Side-chain swaps in a minibinder against a Trichinella globin

How can a small helical protein cover a greasy surface while also accommodating the charges around it? That is the problem posed by this site on a globin family profile domain-containing protein from Trichinella, where aromatic rings, methionines and aliphatic side chains lie among arginines, lysines and aspartates.

Target sequence: MFSCWRKKRNILQSESPITGRLLVMTNKQYKLLKKSWLALSSCHKAMEAVIYNVEDSEGEWFHALGLTSPHESDQFKQTLTSLGRMYAFFLDYCIMMVFKKPQRVADVCEYVGALHAWKKNILFDARLLLLLKNATIRYFVQLSSKKKKDFCFRVWCIFLNFIFSEVRFFKFIYSSQHNN

Starting binder, 68 residues long: MKTAKEKLNEKLDEYYQVLKEEGGGDEDEFLRLKKEKVKEMLDILENSKENTDYDKLMIKMYKDIIEL

Modelled complex:
Amino acid sequence: MFSCWRKKRNILQSESPITGRLLVMTNKQYKLLKKSWLALSSCHKAMEAVIYNVEDSEGEWFHALGLTSPHESDQFKQTLTSLGRMYAFFLDYCIMMVFKKPQRVADVCEYVGALHAWKKNILFDARLLLLLKNATIRYFVQLSSKKKKDFCFRVWCIFLNFIFSEVRFFKFIYSSQHNN
Amino acid sequence: MKTAKEKLNEKLDEYYQVLKEEGGGDEDEFLRLKKEKVKEMLDILENSKENTDYDKLMIKMYKDIIEL
């Protein structure tokens, strides 16, 4: 009886009010998420590097972002910087808000999903969203100590799987409405 | 003369410095400092004549943080 109640006191939960999807993290997991995020010397430069280093054997990633050759042109650098800043702020927002105001996070994820469904020059399918998610996870795992890599991987997987699943769901829903 | 986008990028850089420099202490004070920067960024966007769909997303997130 008491052990069951004590375990629940150490757990954070966030439920999406529309999809019913549930994010569950221990206080220790959430603390690592925040600590690894706050340890970055520059969150926007880190996410710029994540975006730049997405591995795409199909060669579609930069085109889908509206980034064209040649690499390292002023236009390419400005676009990459802008994308990194926006992605970093979105992640900071979600980390801060997900357990405090789950409805607000769901509303933001809905807006992001709708944008990706409606903008013809931003064509993200499920594969491209997966590539970005995986690149982000790898980034934090590579920064963690050898002893903490598995824990770091699990924490960022749990969090980003929730956030990206919400965005992908709303993208799918609004893609169906767009055809009307 | 600085554009609204250039002013916004400067405030975003200041916001990320708050995350880096003030994150070791009181969580309530840290949140207060973040809100101060977010209010400045919101003011820049709301006074801008041109709001992209991405600017509208940022405005929504700014307002949510301020209301936290």
């Amino acid at each position: 009886m008491f052990s069951c109640w004590r375990k629940k006191r150490n757990i954070l939960q966030s439920e999406s009010p529309i999809t019913g999807r549930l994010l569950v993290m221990t206080n220790k997991q959430y603390k690592l998420l925040k600590k690894s995020w706050l340890a970055l010397s520059s969150c926007h430069k880190a996410m710029e590097a994540v975006i730049y280093n997405v591995e795409d054997s199909e060669g579609e990633w930069f085109h889908a972002l509206g980034l064209t050759s040649p690499h390292e042109s002023d236009q390419f650098k400005q676009t990459l910087t802008s994308l990194g800043r926006m992605y970093a702020f979105f992640l900071d927002y979600c980390i801060m808000m997900v357990f405090k105001k789950p409805q607000r996070v769901a509303d933001v994820c809905e807006y992001v999903g709708a944008l990706h469904a409606w903008k013809k020059n931003i064509l993200f399918d499920a594969r491209l969203l997966l590539l970005l998610k995986n690149a982000t996870i790898r980034y934090f795992v590579q920064l963690s100590s050898k002893k903490k890599k598995d824990f770091c991987f699990r924490v960022w997987c749990i969090f980003l799987n929730f956030i990206f699943s919400e965005v992908r769901f709303f993208k799918f829903i609004y893609s169906s409405q767009h055809n009307n | 003369m600085k554009t609204a986008k250039e002013k916004l990028n400067e405030k975003l850089d200041e916001y990320y410095q708050v995350l880096k420099e003030e994150g070791g202490g009181d969580e309530d004070e840290f949140l207060r400092l973040k809100k101060e920067k977010v209010k400045e960024m919101l003011d820049i966007l709301e006074n801008s004549k041109e709001n992209t769909d991405y600017d509208k997303l940022m405005i929504k997130m700014y307002k949510d943080i301020i209301e936290l």

Structures and outcomes alike come from calculation, so no effect on binding described here has been measured. Each variant is built from and compared with the best design so far, called the template. Swaps are always in the binder, and target residues are identified as such.

1. How does Y16F + I44T + L68F compare with the starting design? Prediction: It is favored by the calculation and becomes the template. In helix 1, Y16 lies against target C43, H44 and A88 and hydrogen bonds to the target backbone at R85 and F89. F16 gives up that bonding but keeps the packing and extends it to target F89. At the binder's tip, F68 meets target M96, M97, K100 and K101, as leucine does, while I65 gains contact with target M97. Position 44 in helix 2 has no steady partner on the target. Better nonpolar coverage may explain the gain, but no single swap can be credited.

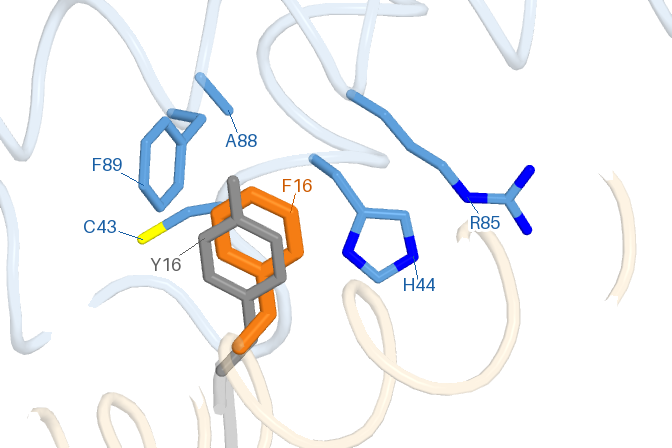
Y16F near target C43, H44, R85, A88 and F89, with the old side chain gray, the new one orange and target residues blue. Throughout, dashed lines are the polar contacts of just the one model drawn; only those that persist from model to model count as bonds in the text.

2. What follows from D13L + F16N + L19Y + Y54W? Prediction: The variant is strongly disfavored, and the model cannot place it reliably. D13L removes the charge that pairs helix 1 with target R85, and F16N replaces a packed ring with a small polar amide. The other swaps add bulk where L19 meets target L38 and D92 and where Y54, in helix 3, meets target M86, L115 and K119. Lost attraction and crowding could both contribute.

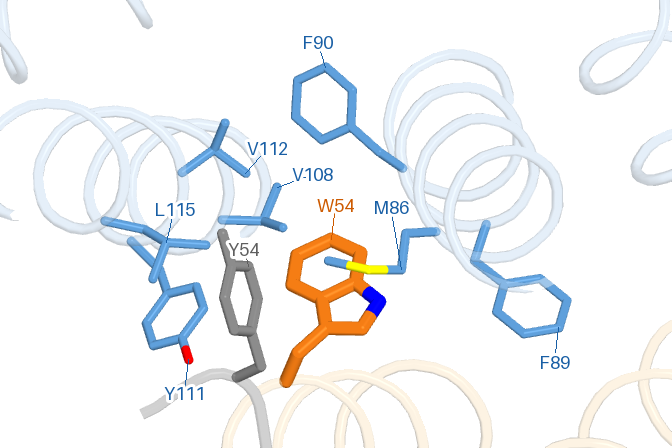
Y54W among target residues including M86, F89, Y111 and L115.

3. How does F30I + K34L + E67Q fare? Prediction: By the model, it is far less likely to bind, and its position is uncertain. In the template, K34 in helix 2 forms a salt bridge with target D92, and E67 in helix 3 forms one with target R104. Neutral replacements cannot preserve these ion pairs, which seems a likelier cause than the change at F30, a residue that only grazes target L38.

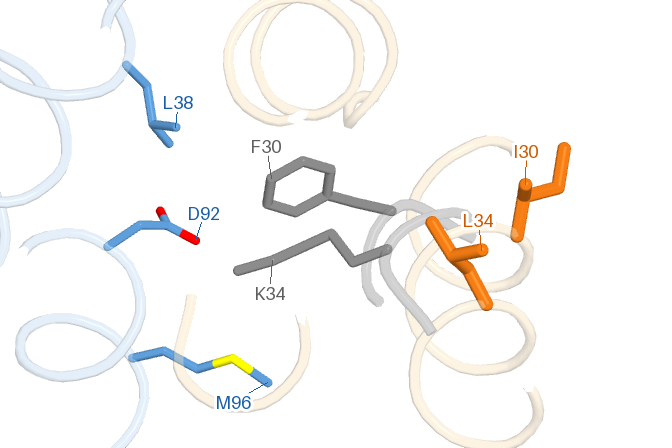
K34L and F30I, superposed on the template, beside target L38, D92 and M96.

4. What is expected of F16Y + E22D + Y54H + D64E? Prediction: The calculation heavily disfavors it and yields no dependable complex. F16Y restores the starting residue, E22D shortens a side chain that brushes target L38, and Y54H offers a smaller, more polar ring to target M86 and L115. D64E lengthens a helix 3 residue that both hydrogen bonds to target Y93 and pairs with target R104. Keeping a charge need not preserve its geometry, though the responsible swap is unknown.

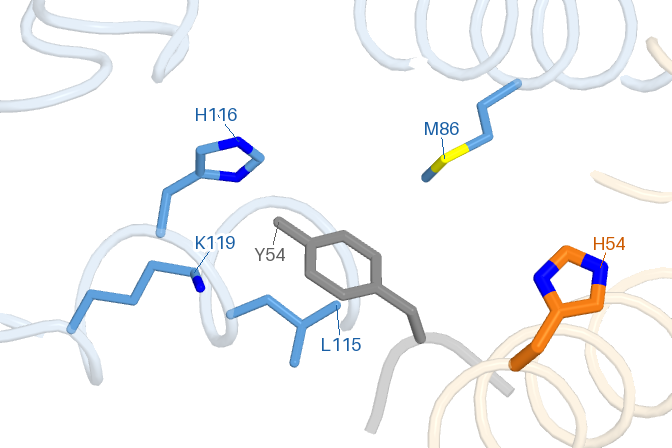
Y54H, superposed on the template, beside target M86, L115, H116 and K119.

5. Where does K20A + L57I + I65E stand? Prediction: Modelled binding is much less likely, with no clear docking arrangement. I65 in helix 3 rests among target F89, Y93, M96 and M97, so glutamate there would probably pay heavily to bury its charge. The variant also alters the branching of L57, which lies against target Y111, V112 and L115, and trims K20 near target S41. Their shares cannot be separated.

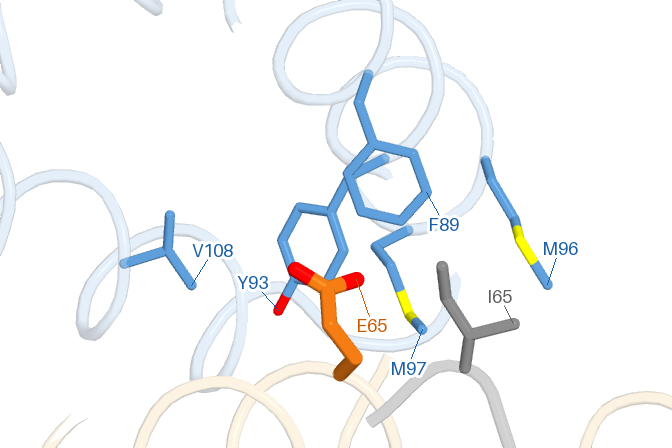
I65E, superposed on the template, among target F89, Y93, M96, M97 and V108.

6. What does F16Y + L19I + E22F + K34R do? Prediction: It is sharply disfavored by the calculation, which leaves the binder's placement unresolved. The hydroxyl returns at position 16, and a large ring replaces E22 near target L38. L19I reshapes the contact with target L38 and D92, while K34R offers a bulkier cation to that same aspartate. These neighboring changes may crowd one another, but the contacts do not single out a cause.

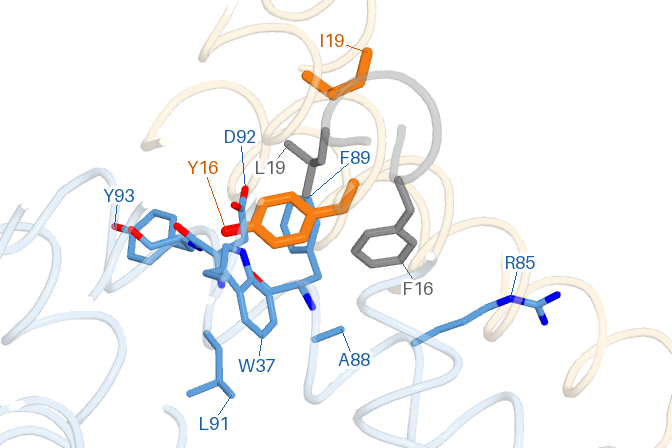
F16Y and L19I, superposed on the template, near target residues including W37, R85, F89 and D92.

7. How does the model treat K60H + I65L + E67F? Prediction: It finds binding far less likely and settles on no reliable structure for the complex. All three swaps lie in helix 3. K60 touches target D107 and V108 but sits near the like charge of target R104, so histidine might ease some repulsion. Any relief appears outweighed, perhaps by losing the bridge from E67 to that arginine or by reshaping I65 against target F89 and Y93.

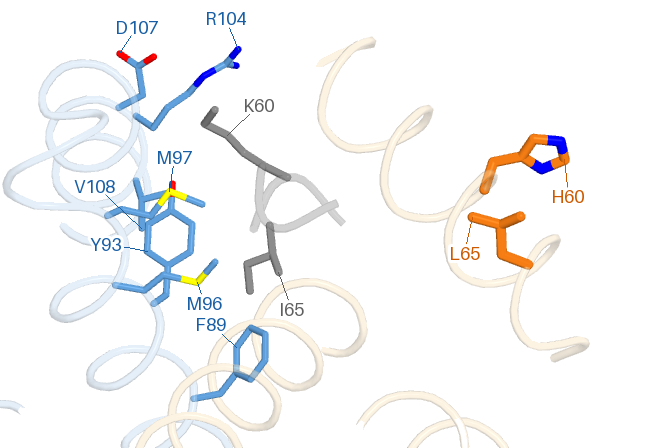
I65L and K60H, superposed on the template, near target residues including F89, Y93, R104 and D107.

8. What is the effect of D64L? Prediction: The swap is strongly disfavored, leaving no trustworthy model of the bound state. Leucine resembles aspartate in branching, but can neither accept a hydrogen bond from target Y93 nor form a salt bridge with target R104. Since nothing else changes, the result suggests that this spot needs its carboxylate, despite the hydrophobic contacts next door.

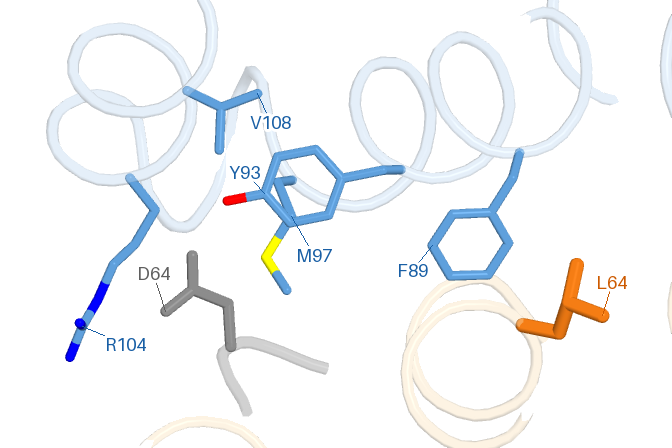
D64L, superposed on the template, among target F89, Y93, M97, R104 and V108.

9. How does N9D + F16Y + M61I + F68S compare? Prediction: By the model, it is much less likely to bind, and its orientation is unclear. Aspartate at position 9 in helix 1 could in principle attract nearby target R85. However, M61I puts a shorter, branched residue among target F89, F90, Y93 and V108, F68S removes the ring covering target M96 and M97, and position 16 reverts to tyrosine. Poorer packing along helix 3 is a plausible explanation.

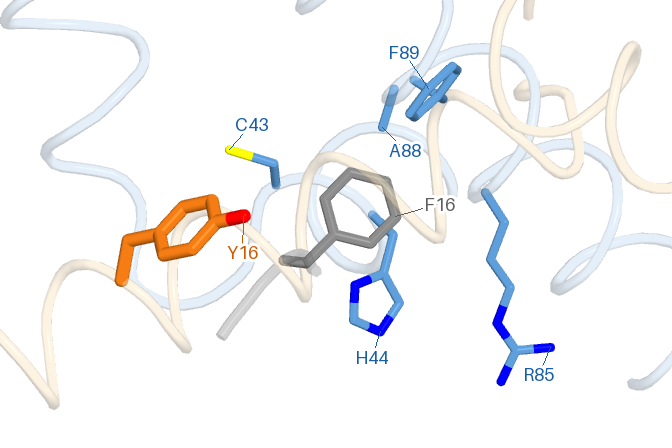
F16Y, superposed on the template, beside target C43, H44, R85, A88 and F89.

10. What happens with L19E? Prediction: The calculation disfavors it by a wide margin and cannot locate the binder with confidence. L19 lies between target L38 and D92. Glutamate would be a poor partner for the leucine and would repel the aspartate, so this part of helix 1 appears to need an uncharged, hydrophobic side chain.

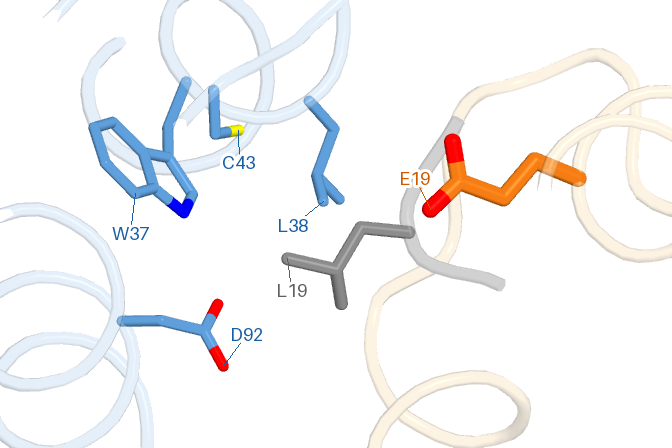
L19E, superposed on the template, near target W37, L38, C43 and D92.

11. What follows from Q17E + E21N + G23L + N51L? Prediction: The variant is more likely to bind, by the model, and all four swaps enter the template. In the loop after helix 1, G23 makes no lasting contact, whereas L23 reaches target K35 and A39. K34 also picks up contact with target M96. Positions 17 and 21 in helix 1 and loop position 51 have no steady target contact before or after. The added packing by L23 is the most visible explanation, though indirect effects of the others remain possible.

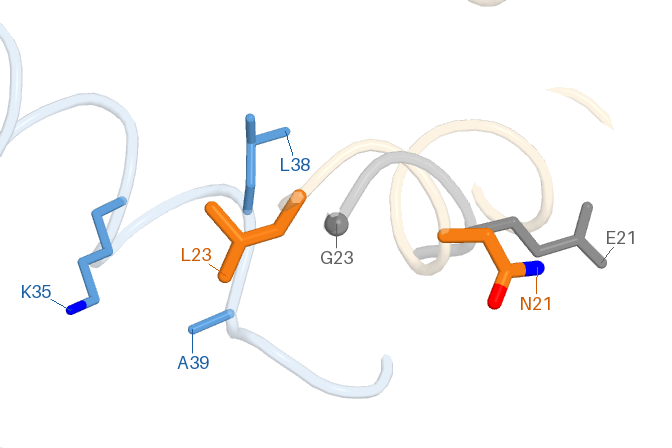
G23L and E21N with target K35, L38 and A39.

12. How does L12F + L19H + L23F + M61L fare? Prediction: It is heavily disfavored by the calculation, and the binder shifts on the target. In helix 1, F12 retains leucine's contacts with target R85 and F89, but H19 only skims target L38 and L40. F23 leaves target K35 and A39 for a glancing touch on L38. L61 keeps target V108 while losing methionine's aromatic partners, and D53 and L57 lose target L115 and V112, respectively. The spread of losses suggests a mismatch in shape, with no one swap isolated.

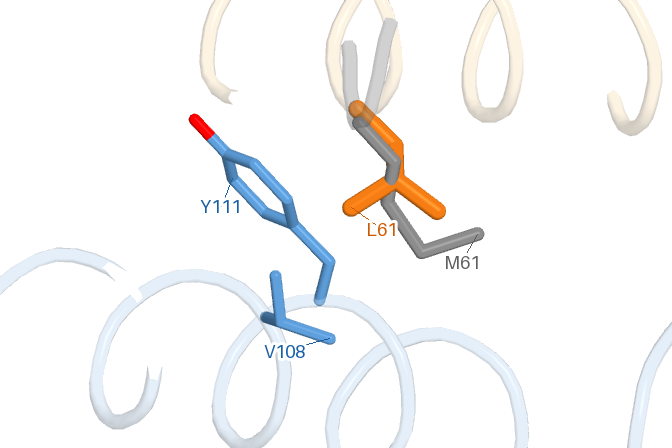
M61L, with the two designs superposed, beside target V108 and Y111.

13. What does Y62I do? Prediction: Computed binding becomes far less likely, and no convincing complex emerges. Y62 in helix 3 leans on target F89, a ring also contacted from helix 1. Isoleucine remains hydrophobic but lacks tyrosine's reach and flat face, so it probably cannot complete the enclosure of that ring.

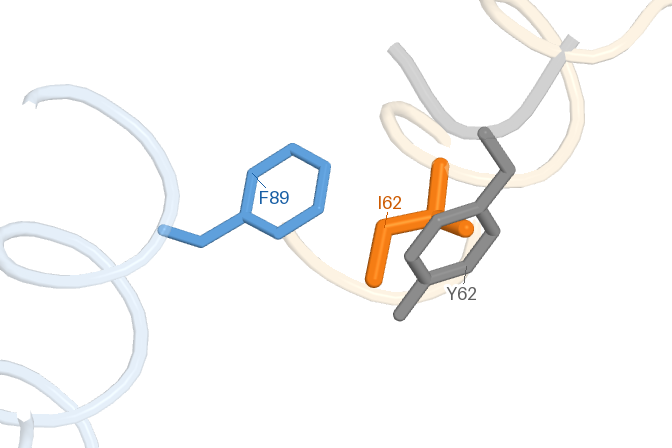
Y62I beside target F89.

14. What is expected of M61W? Prediction: It is strongly disfavored, and the calculation gives no secure placement. Flexible M61 fits among target F89, F90, Y93 and V108. Tryptophan might seem a natural partner for these aromatics, but its rigid double ring is probably too large. Together with the disfavored variants containing isoleucine or leucine here, this suggests that hydrophobicity is insufficient without a matching shape.

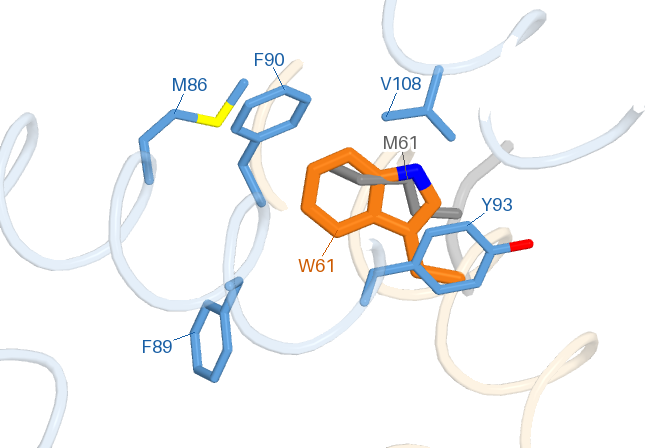
M61W among target M86, F89, F90, Y93 and V108.

15. What is the effect of E22G? Prediction: The calculation favors it, and it joins the template. E22, at the end of helix 1, rests against target L38, which glycine hardly reaches. However, L23 and F30 now both pack against that leucine, while F16 loses contact with target C43. Removing the charged side chain, or freeing the backbone, may let the nonpolar neighbors close in.

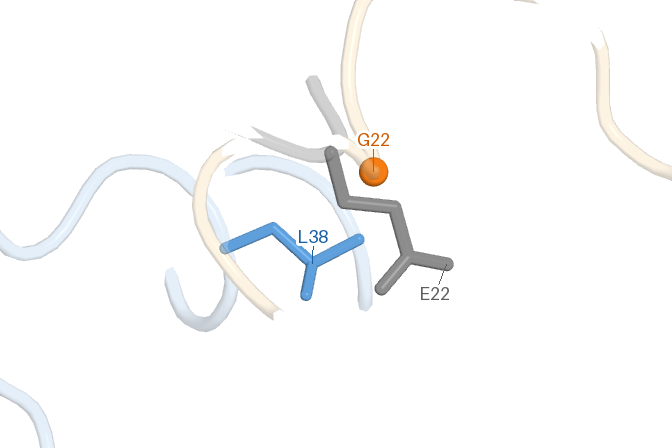
E22G beside target L38.

16. Where does N9L + L19D + L23F + D53E stand? Prediction: By the model, it is far less likely to bind. In the template, L19 contacts target L38, C43 and D92, and L23 contacts target K35, L38 and A39. D53 in helix 3 touches target L115 and makes a backbone hydrogen bond to target Y111. None of their replacements holds a steady contact, L9 only brushes target R85, and K20 loses its hydrogen bond to the backbone of target S41. New contacts from F16 to target C43 and D64 to target M97 evidently do not compensate. Repulsion between D19 and target D92 would fit the result for L19E.

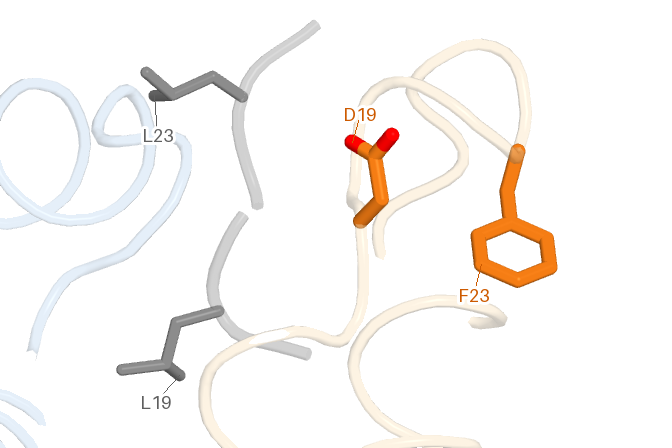
L23F and L19D, with the two binder designs superposed.

17. What happens with K34Q? Prediction: The swap is sharply disfavored by the calculation, with no well-defined bound arrangement. Glutamine is polar and can hydrogen bond, but it lacks the positive charge that K34 presents to target D92. This single change supports the inference that the salt bridge helps hold the binder in place.

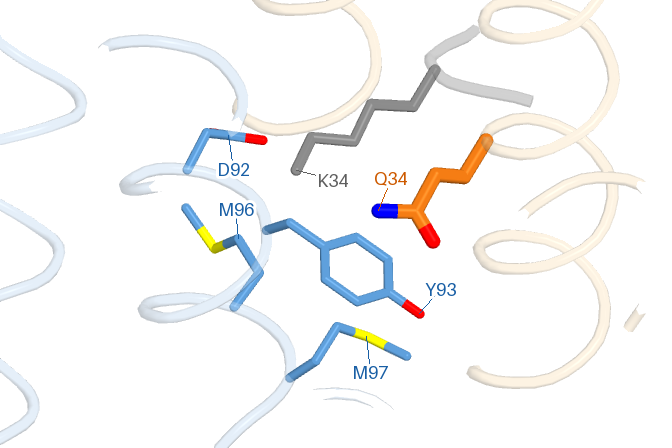
K34Q near target D92, Y93, M96 and M97.

The best design overall is variant 15, which the calculation strongly favors over the start. It carries Y16F + Q17E + E21N + E22G + G23L + I44T + N51L + L68F.

Final sequence: MKTAKEKLNEKLDEYFEVLKNGLGGDEDEFLRLKKEKVKEMLDTLENSKELTDYDKLMIKMYKDIIEF

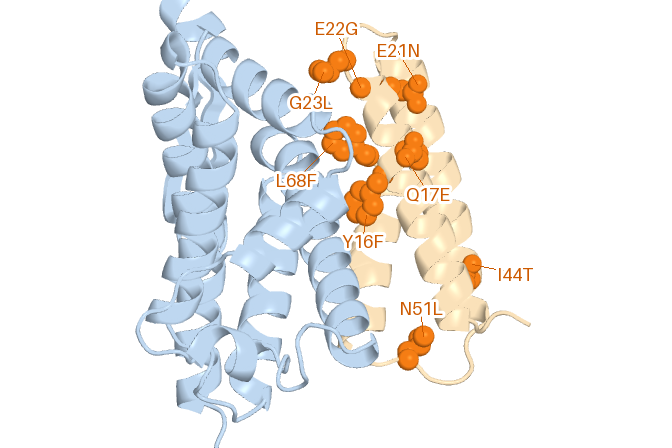
The final complex, with the target pale blue, the binder pale orange and side chains that differ from the start as orange spheres.

The predictions favor a closely fitted hydrophobic center. Binder L12, Y15, F16, M58, M61, Y62 and I65 surround target F89, with single swaps supporting flexible methionine at 61 and an aromatic ring at 62. Binder Y54 and L57 extend this surface over target M86, Y111 and V112. Around target L38, the preferred arrangement uses nonpolar L19, L23 and F30, with glycine at 22, while F68 covers target M96 and M97. Support for F16, L23 and F68 comes only from combined swaps.

Around that center, the predictions favor complementary charges, most clearly lysine at 34 for target D92 and aspartate at 64 for target R104 and Y93. Acidic residues at 13 and 67, facing target R85 and R104, appear useful on less direct evidence. By the model, a design should avoid neutralizing these pairs, placing an acid at 19 or probably 65, and assuming that one hydrophobic side chain can stand in for another around target F89.